# A helical minibinder against ubiquitin-related modifier 1

Ubiquitin-related modifier 1 (Urm1) is a small eukaryotic protein with a ubiquitin-like fold. The site considered here combines a largely hydrophobic face of its sheet with a neighbouring loop and short helix rich in acidic residues. Each structure and binding outcome that follows is a computed prediction rather than an experimental observation.

Target sequence: MSDAAKGAAGPTIPITIEFTGGLELLFGNERKHKVSLPASMEDGNPTNIAYLLPYLVDNLMQDQRKEMFIMEDNVRPGILVLINDADWELEGEEKYELQAGDNIVFVSTLHGG

Starting binder, 79 residues: SPAASEELRRILRRALRIRLERRGFNFSDEDIEELVEYFLSSNIDWSEFFRFLDEFLDEGADSPEELLERLRRRRRRRQ

The two are predicted to dock like this:
């Protein structure tokens, strides 16, 4: 008899997440977070940043106002997203498929101040 | 704090260098710093800044001095 509940997890990928420019305040005032994500989503597609965004809100964010980070299923305007130092615009934005060892940075750059 | 500002500068310098390198431009660290300092002293957002840079590079600008000159002219003519 197998223990399917314990053995259901597939391959995972280690990712480093960083929050800065004030965003770290929403995440326990901690800049760096190391997480292990499934390599594939429940629908079988490779895990991408669109999967990552709600994961961060549900599992790392300590501020209840999720709109301070995500609006309409995407990052709030004024947040720069870097994938291994490259602006995510260069990498396909939310559709970028995460790779083991990726470093993803979220930084607030403009806030009207 | 000055420490937070320096971290932001480091992040922006690295991001800018990568974007320029993908366009085939390998500017010096000093030139990259100058472009970042221009951005930080301006009221444009990061996406708009890159849109301007991409536009100027597409039009044939190929030096940091030319990019800065065109950025400065765009700033004075804002509508």
């Amino acid at each position: 008899m197998s223990d399917a509940a314990k053995g259901a997890a597939g391959p995972t990928i280690p990712i480093t997440i960083e929050f800065t420019g004030g965003l770290e305040l929403l995440f326990g005032n901690e800049r760096k977070h190391k997480v292990s994500l499934p390599a594939s989503m429940e629908d079988g597609n490779p895990t991408n940043i669109a999967y990552l965004l709600p994961y961060l809100v549900d599992n790392l964010m300590q501020d209840q106002r999720k709109e301070m980070f995500i609006m309409e299923d995407n990052v709030r305007p004024g947040i720069l997203v870097l994938i291994n130092d490259a602006d995510w615009e260069l990498e396909g934005e939310e559709k970028y498929e995460l790779q083991a060892g990726d470093n993803i940075v979220f930084v607030s750059t403009l806030h009207g101040g | 704090s000055p420490a937070a500002s320096e971290e932001l500068r480091r992040i922006l310098r690295r991001a800018l260098r990568i974007r320029l390198e993908r366009r085939g431009f390998n500017f010096s660290d000093e030139d990259i710093e100058e472009l970042v300092e221009y951005f930080l002293s301006s009221n444009i957002d990061w996406s708009e800044f890159f849109r301007f840079l991409d536009e100027f590079l597409d039009e044939g600008a190929d030096s940091p001095e030319e990019l800065l000159e065109r950025l400065r002219r765009r700033r004075r003519r804002r509508q």

The target's strands contribute Glu18, Thr20, Leu80, Leu82, Val105 and Val107, and the acidic stretch runs from Asp85 to Glu93. The starting binder meets this surface mainly through its first helix, joined by Trp46 of its third. Each variant is compared with the baseline, the best design up to that point. Mutated residues always belong to the binder.

## Glu7His, Ile11Leu and Arg51His

In the variant combining Glu7His, Ile11Leu and Arg51His, the binder's predicted hold on the target is stronger. On the first helix, Glu7 forms a salt bridge with the target's Arg31; His7 stays against that arginine but hydrogen-bonds to the target's Glu18. Ile11 only grazes the target's Thr20, Leu82 and Val107, whereas Leu11 settles against Leu82, perhaps because leucine branches farther from the backbone. Position 51, on the third helix, has no lasting contact in either form. The gain cannot be assigned to any one mutation, and all three enter the baseline.

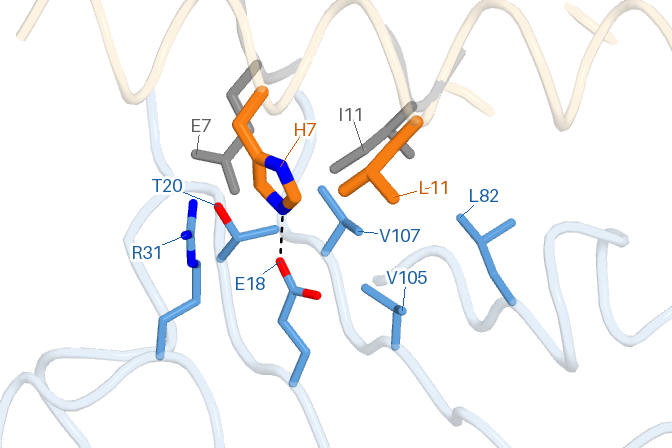
Glu7His and Ile11Leu near the target's Glu18, Arg31 and Leu82, with old side chains gray, new ones orange and target residues blue. Throughout, dashed lines are the polar contacts of just the one model drawn; the text counts only contacts that most of the models share.

## Phe25Ile, Glu34Arg and Asp45Ile

Together, Phe25Ile, Glu34Arg and Asp45Ile seem to hurt predicted binding severely. No reliable bound arrangement emerges, although neither the loop residues Phe25 and Asp45 nor Glu34 on the second helix holds a steady contact in the baseline. The contacts offer no explanation; a disturbance of the binder's own fold is one possibility. The baseline stands.

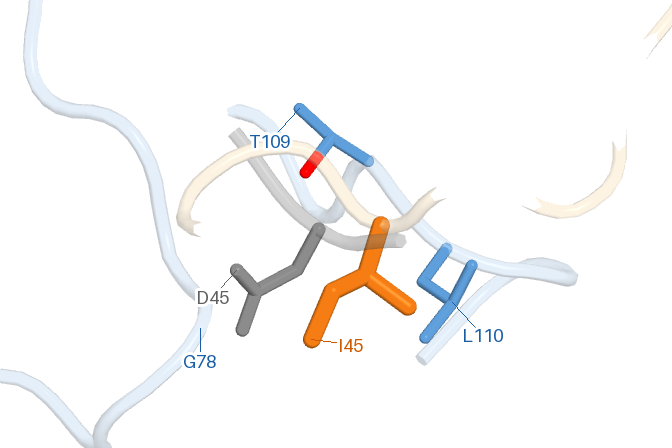
Asp45Ile, superimposed on the baseline pose, near the target's Gly78, Thr109 and Leu110.

## Leu11Glu

With Leu11Glu in place, the binder is expected to bind far more loosely. Leu11 rests against the target's Leu82, and the glutamate variant cannot be placed on the target with confidence. A carboxylate on this hydrophobic face would probably give up water without finding a compensating partner. Leucine stays.

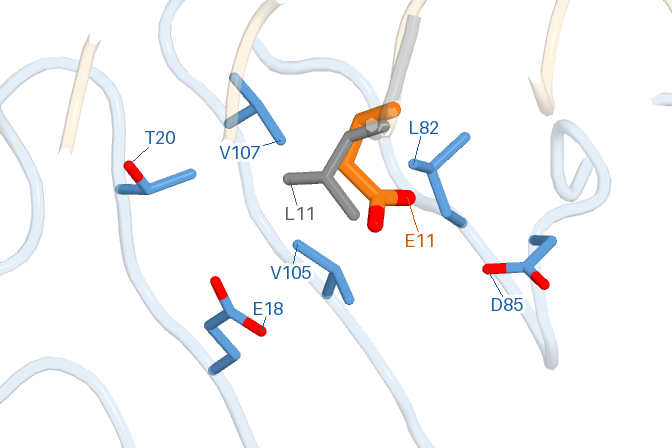
Leu11Glu, overlaid on the baseline pose, among the target's Thr20, Leu82, Val105 and Val107.

## Asp45Asn

Against the baseline, Asp45Asn is predicted to leave binding about the same. The mutation removes a charge while preserving size, and neither side chain engages the target persistently from this loop. The charge appears dispensable, but the baseline keeps aspartate.

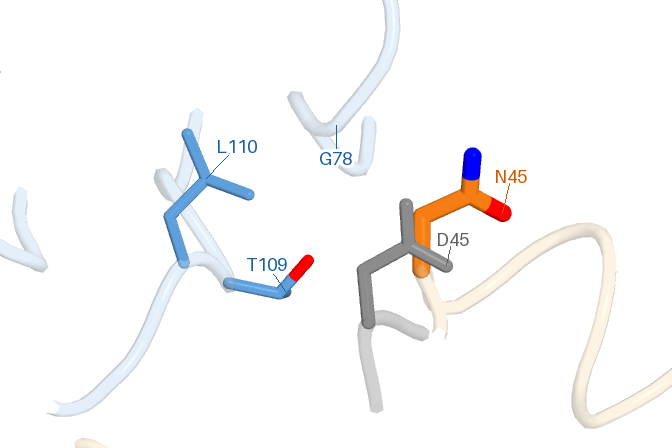
Asp45Asn beside the target's Gly78, Thr109 and Leu110.

## Leu11Pro

The modelled interaction of the Leu11Pro variant loses strength against the baseline. Proline touches the target's Val107 instead of Leu82, which the binder's Ala15 now meets, and the hydrogen bond from His7 to the target's Glu18 disappears. Proline is nonpolar but lacks a backbone NH, so it may distort the first helix and shift its neighbours. The mutation is not retained.

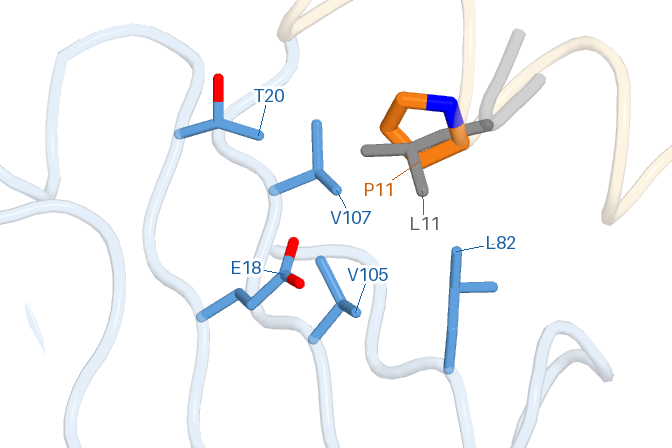
Leu11Pro with the target's Glu18, Leu82 and Val107.

## Arg14His

In the Arg14His variant, the computed hold on the target is much weaker. Arg14, on the first helix, lies along the target's Asp85 and forms a salt bridge with it. Histidine preserves the touch but loses the ion pair. Being shorter and mostly neutral, it seems a poor substitute beside this carboxylate, and arginine remains.

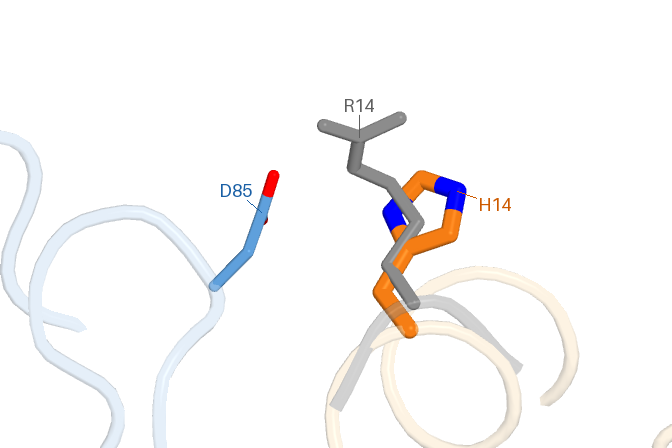
Arg14His facing the target's Asp85.

## Ser47Arg

Ser47Arg appears to help binding in the prediction. Neither residue at this third-helix position makes a steady contact with the target. A helical turn away, however, the binder's His51 now leans on the target's Glu89 and hydrogen-bonds to it. The benefit may be indirect, arising from a small repositioning of the helix or from added positive charge near an acidic surface. Arg47 joins the baseline.

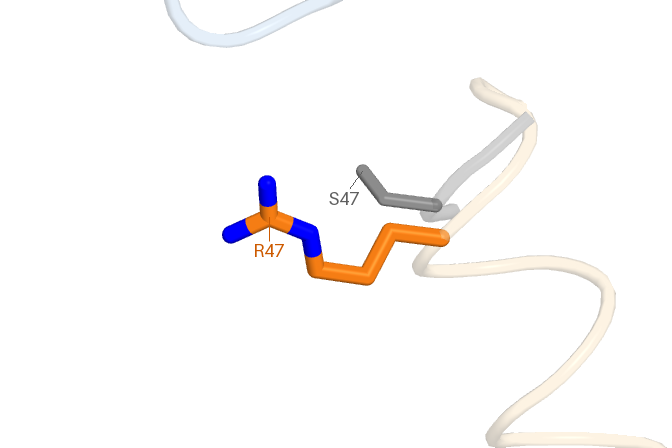
Ser47Arg, with no target residue near enough to be drawn.

## Ala15Glu

Once Ala15Glu is introduced, the binder is predicted to bind far more loosely. Ala15, on the first helix, just brushes the target's Leu82 and Asp85; with glutamate, no dependable pose is found. The larger, negative side chain would probably crowd the leucine and repel the aspartate, so a light contact need not mean spare room. Alanine is kept.

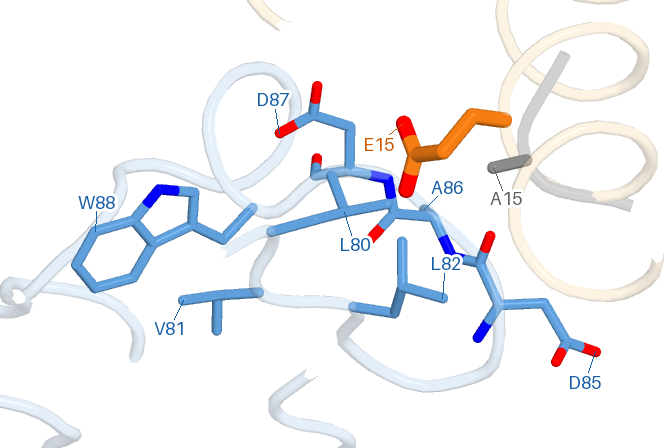
Ala15Glu, placed on the baseline pose, near the target's Leu80, Leu82, Asp85 and Asp87.

## Leu8Gln, Arg22Ile and Phe39Tyr

Relative to the baseline, Leu8Gln, Arg22Ile and Phe39Tyr together give a much poorer predicted binder. The complex has no well-defined arrangement. In the baseline, Arg22 on the first helix lies across the target's Leu90 and pairs with Glu91, while Leu8 and Phe39 only skim the target's Val107 and Thr109, respectively. Isoleucine cannot supply the ion pair, and the other mutations add polarity at hydrophobic positions. Their effects cannot be separated, and none is kept.

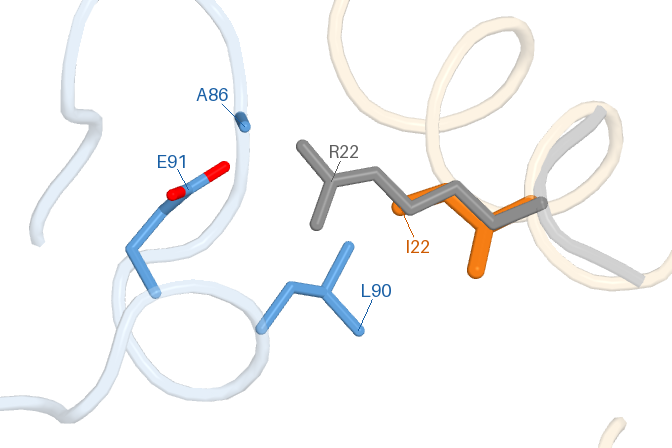
Arg22Ile, overlaid on the baseline pose, by the target's Ala86, Leu90 and Glu91.

## Arg14His alongside Arg47

The interaction made by Arg14His, now on the baseline containing Arg47, is computed to lose strength. Histidine again touches the target's Asp85 without forming a salt bridge. The penalty is less severe than before, but its recurrence supports a need for positive charge here. Arg14 stays.

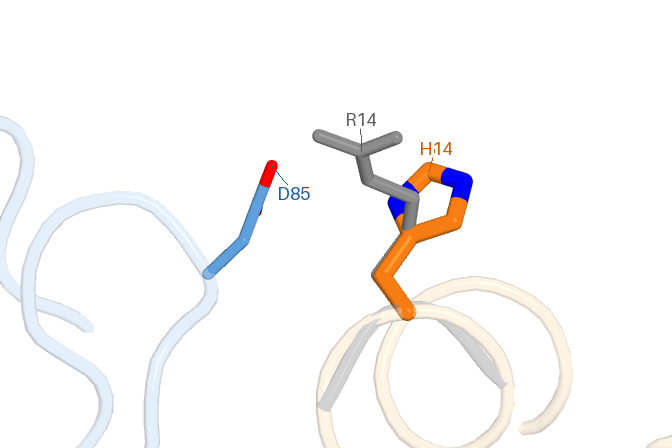
Arg14His next to the target's Asp85.

## Ser1His, Leu11Met and Arg22Asn

In the variant carrying Ser1His, Leu11Met and Arg22Asn, the predicted hold is much weaker. The terminal position stays clear of the target, and Met11 spreads beyond the target's Leu82 to Thr20 and Val105. Asn22, however, loses the salt bridge to Glu91 and scarcely reaches Leu90. The binder's Arg19 also leaves Leu90, its Phe50 leaves Asp87, and its His51 loses the hydrogen bond to Glu89. This loosening along the acidic stretch suggests Arg22Asn as a cause, although the variant does not isolate it. The baseline is unchanged.

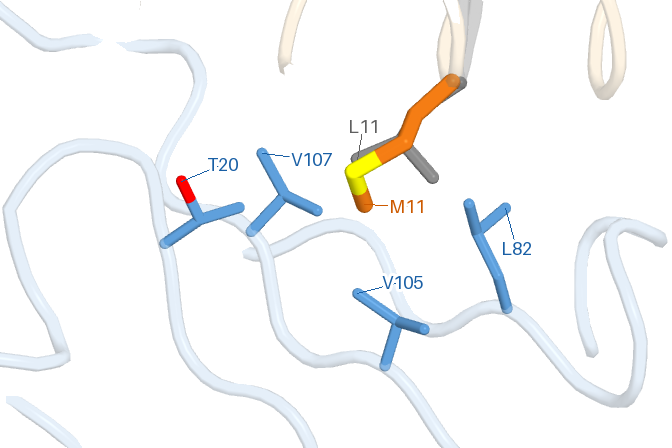
Leu11Met among the target's Thr20, Leu82, Val105 and Val107.

## Arg22Glu

Arg22Glu on its own seems to hurt modelled binding greatly. The contacts with the target's Leu90 and Glu91 vanish, and His51 no longer rests against Glu89. A new salt bridge from Arg47 to the target's Glu93 does not compensate. Arginine plausibly suits this position because its aliphatic stem covers the leucine while its tip pairs with Glu91, which a glutamate would repel. Arg22 is retained.

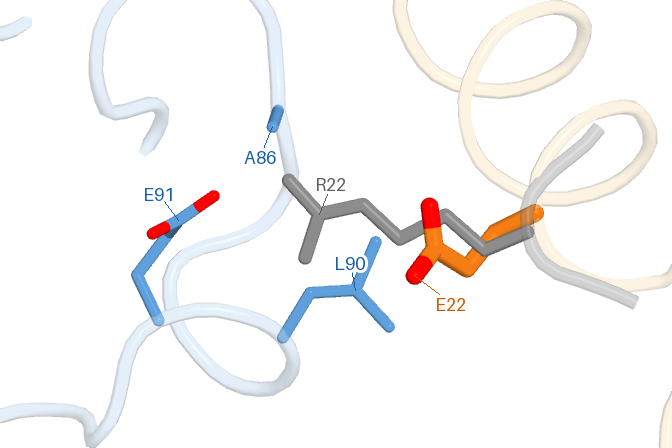
Arg22Glu opposite the target's Leu90 and Glu91.

## Phe50Lys

With Phe50Lys introduced, the binder is expected to bind about as before. Phe50, on the third helix, sits against the target's Asp87, whereas lysine forms salt bridges with Asp87 and Glu89. Meanwhile, His51 loses its contacts with Glu89, Trp46 parts from the target's Thr109, and the binder's Asp54 comes close to the like-charged Glu89. Gains and losses apparently cancel, and lysine is not adopted.

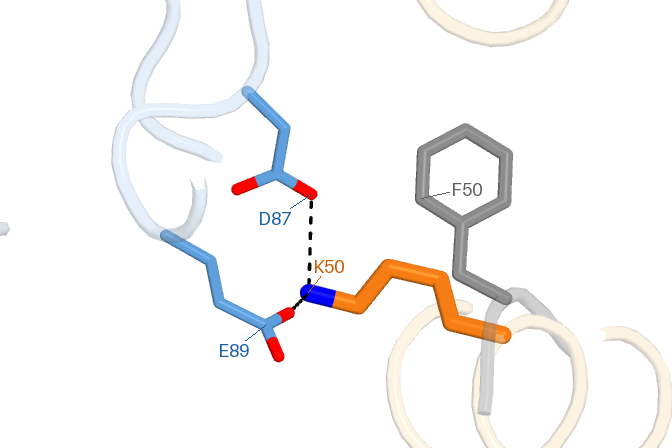
Phe50Lys with the target's Asp87 and Glu89.

## Arg14Ala, Arg19Ala and Asn43His

Against the baseline, Arg14Ala, Arg19Ala and Asn43His are predicted to leave a far poorer binder. No credible pose remains. The alanines remove the pairing of Arg14 with the target's Asp85 and that of Arg19, also on the first helix, with Asp87 and Glu89, along with its contact with Leu90. The loop residue Asn43 has no steady contact to lose. Lost charge complementarity is the likely cause, though each mutation's share is unknown. All are discarded.

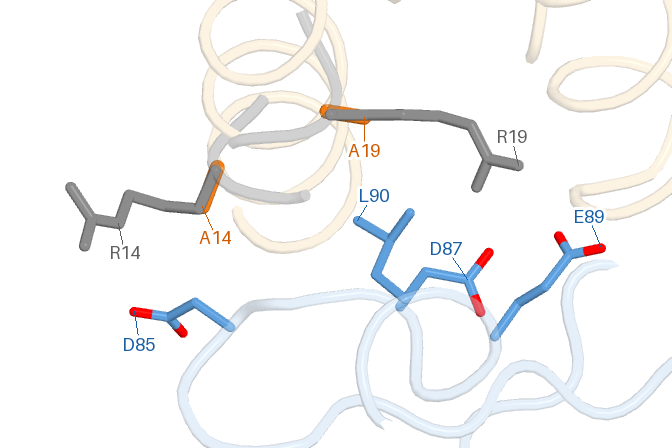
Arg14Ala and Arg19Ala, superimposed on the baseline pose, facing the target's Asp85, Asp87, Glu89 and Leu90.

## Phe50Ala

The interaction made by the Phe50Ala variant gains predicted strength over the baseline. Alanine gives up the contact with the target's Asp87 and makes none of its own, while Arg47 forms a salt bridge with the target's Glu93. An aromatic ring is an indifferent partner for a carboxylate, and removing it may let the third helix settle more comfortably. Lysine, also long, may forgo that advantage despite its favourable charge. Ala50 enters the baseline.

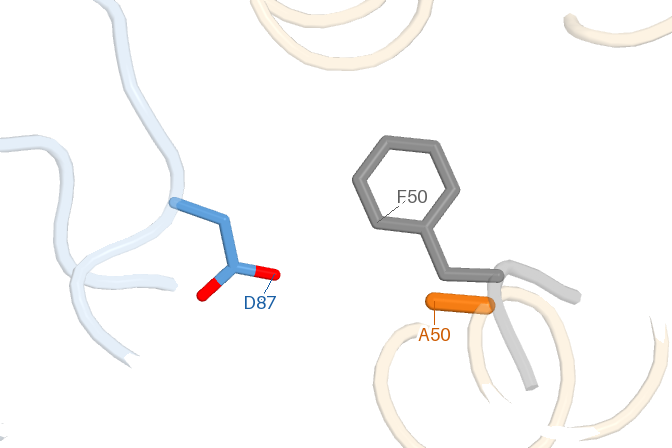
Phe50Ala beside the target's Asp87.

## Asp45Glu

In the Asp45Glu variant, the computed hold on the target is essentially unchanged. The longer acid still finds no lasting partner. As with asparagine, this loop position appears to tolerate a conservative polar replacement, and Asp45 remains.

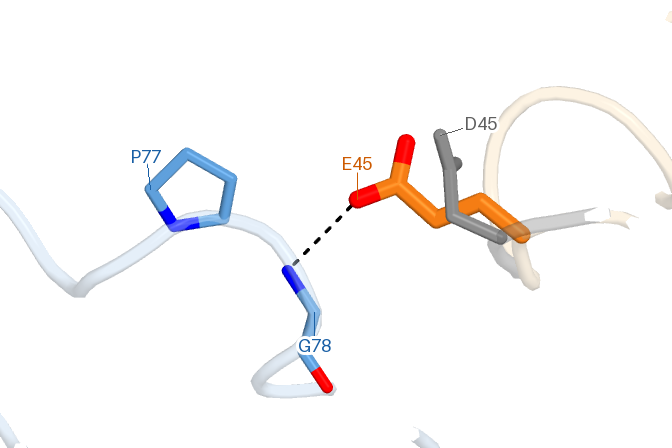
Asp45Glu near the target's Pro77 and Gly78.

## His51Ala

His51Ala looks roughly neutral for predicted binding. The hydrogen bond and packing against the target's Glu89 are lost, as is the salt bridge from Arg47 to Glu93, while the binder's Ser42 gains a backbone hydrogen bond with the target's His111. The lost contacts are apparently modest or replaceable, which cautions against crediting them alone for earlier gains. The baseline keeps His51.

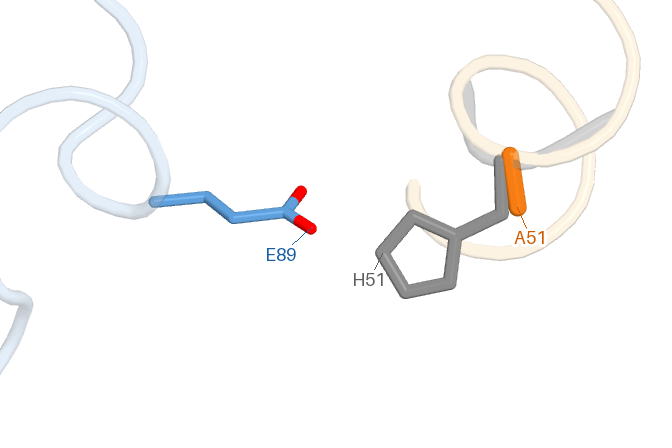
His51Ala next to the target's Glu89.

## The resulting design and the preferences of the site

The best design is the Phe50Ala variant, which also carries Glu7His, Ile11Leu, Ser47Arg and Arg51His. Its interface is modelled with confidence, and it is predicted to bind far better than the starting design.

Final sequence: SPAASEHLRRLLRRALRIRLERRGFNFSDEDIEELVEYFLSSNIDWREFAHFLDEFLDEGADSPEELLERLRRRRRRRQ

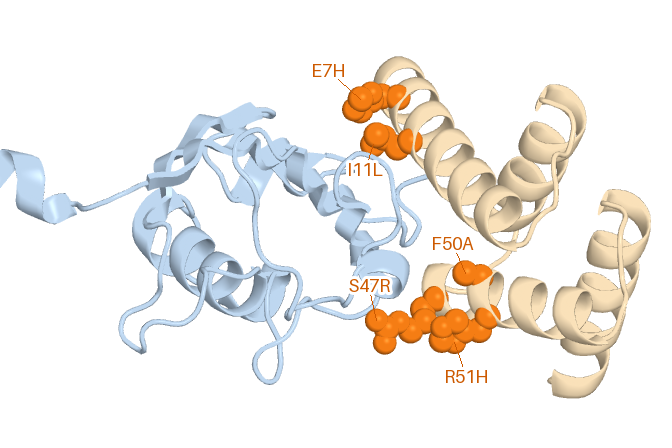
The final complex, with the target pale blue, the binder pale orange and side chains that differ from the start shown as orange spheres.

The predictions favour a first helix that presents arginines to the target's acidic stretch: Arg14 to Asp85, Arg19 to Asp87 and Glu89, and Arg22 to Glu91, with the latter two also covering Leu90. The evidence is direct for positions 14 and 22, whereas Arg19 is changed only in combination. Toward the sheet, the favoured arrangement has a helix-compatible hydrophobic residue such as Leu11 against the target's Leu82, and a small one at position 15. The binder's His7, Ile18, Phe39 and Trp46 complete the modelled surface, though their individual contributions are untested.

On the third helix, the predictions prefer arginine at position 47 and alanine at 50, while position 51 accepts histidine or alanine and loop position 45 tolerates similar polar residues. They disfavour glutamate at 11, 15 or 22, proline at 11, and loss of the first helix's interface arginines. Added contacts alone do not assure a better prediction, and beside this target's carboxylates, trimming a bulky side chain can do more than adding a salt bridge.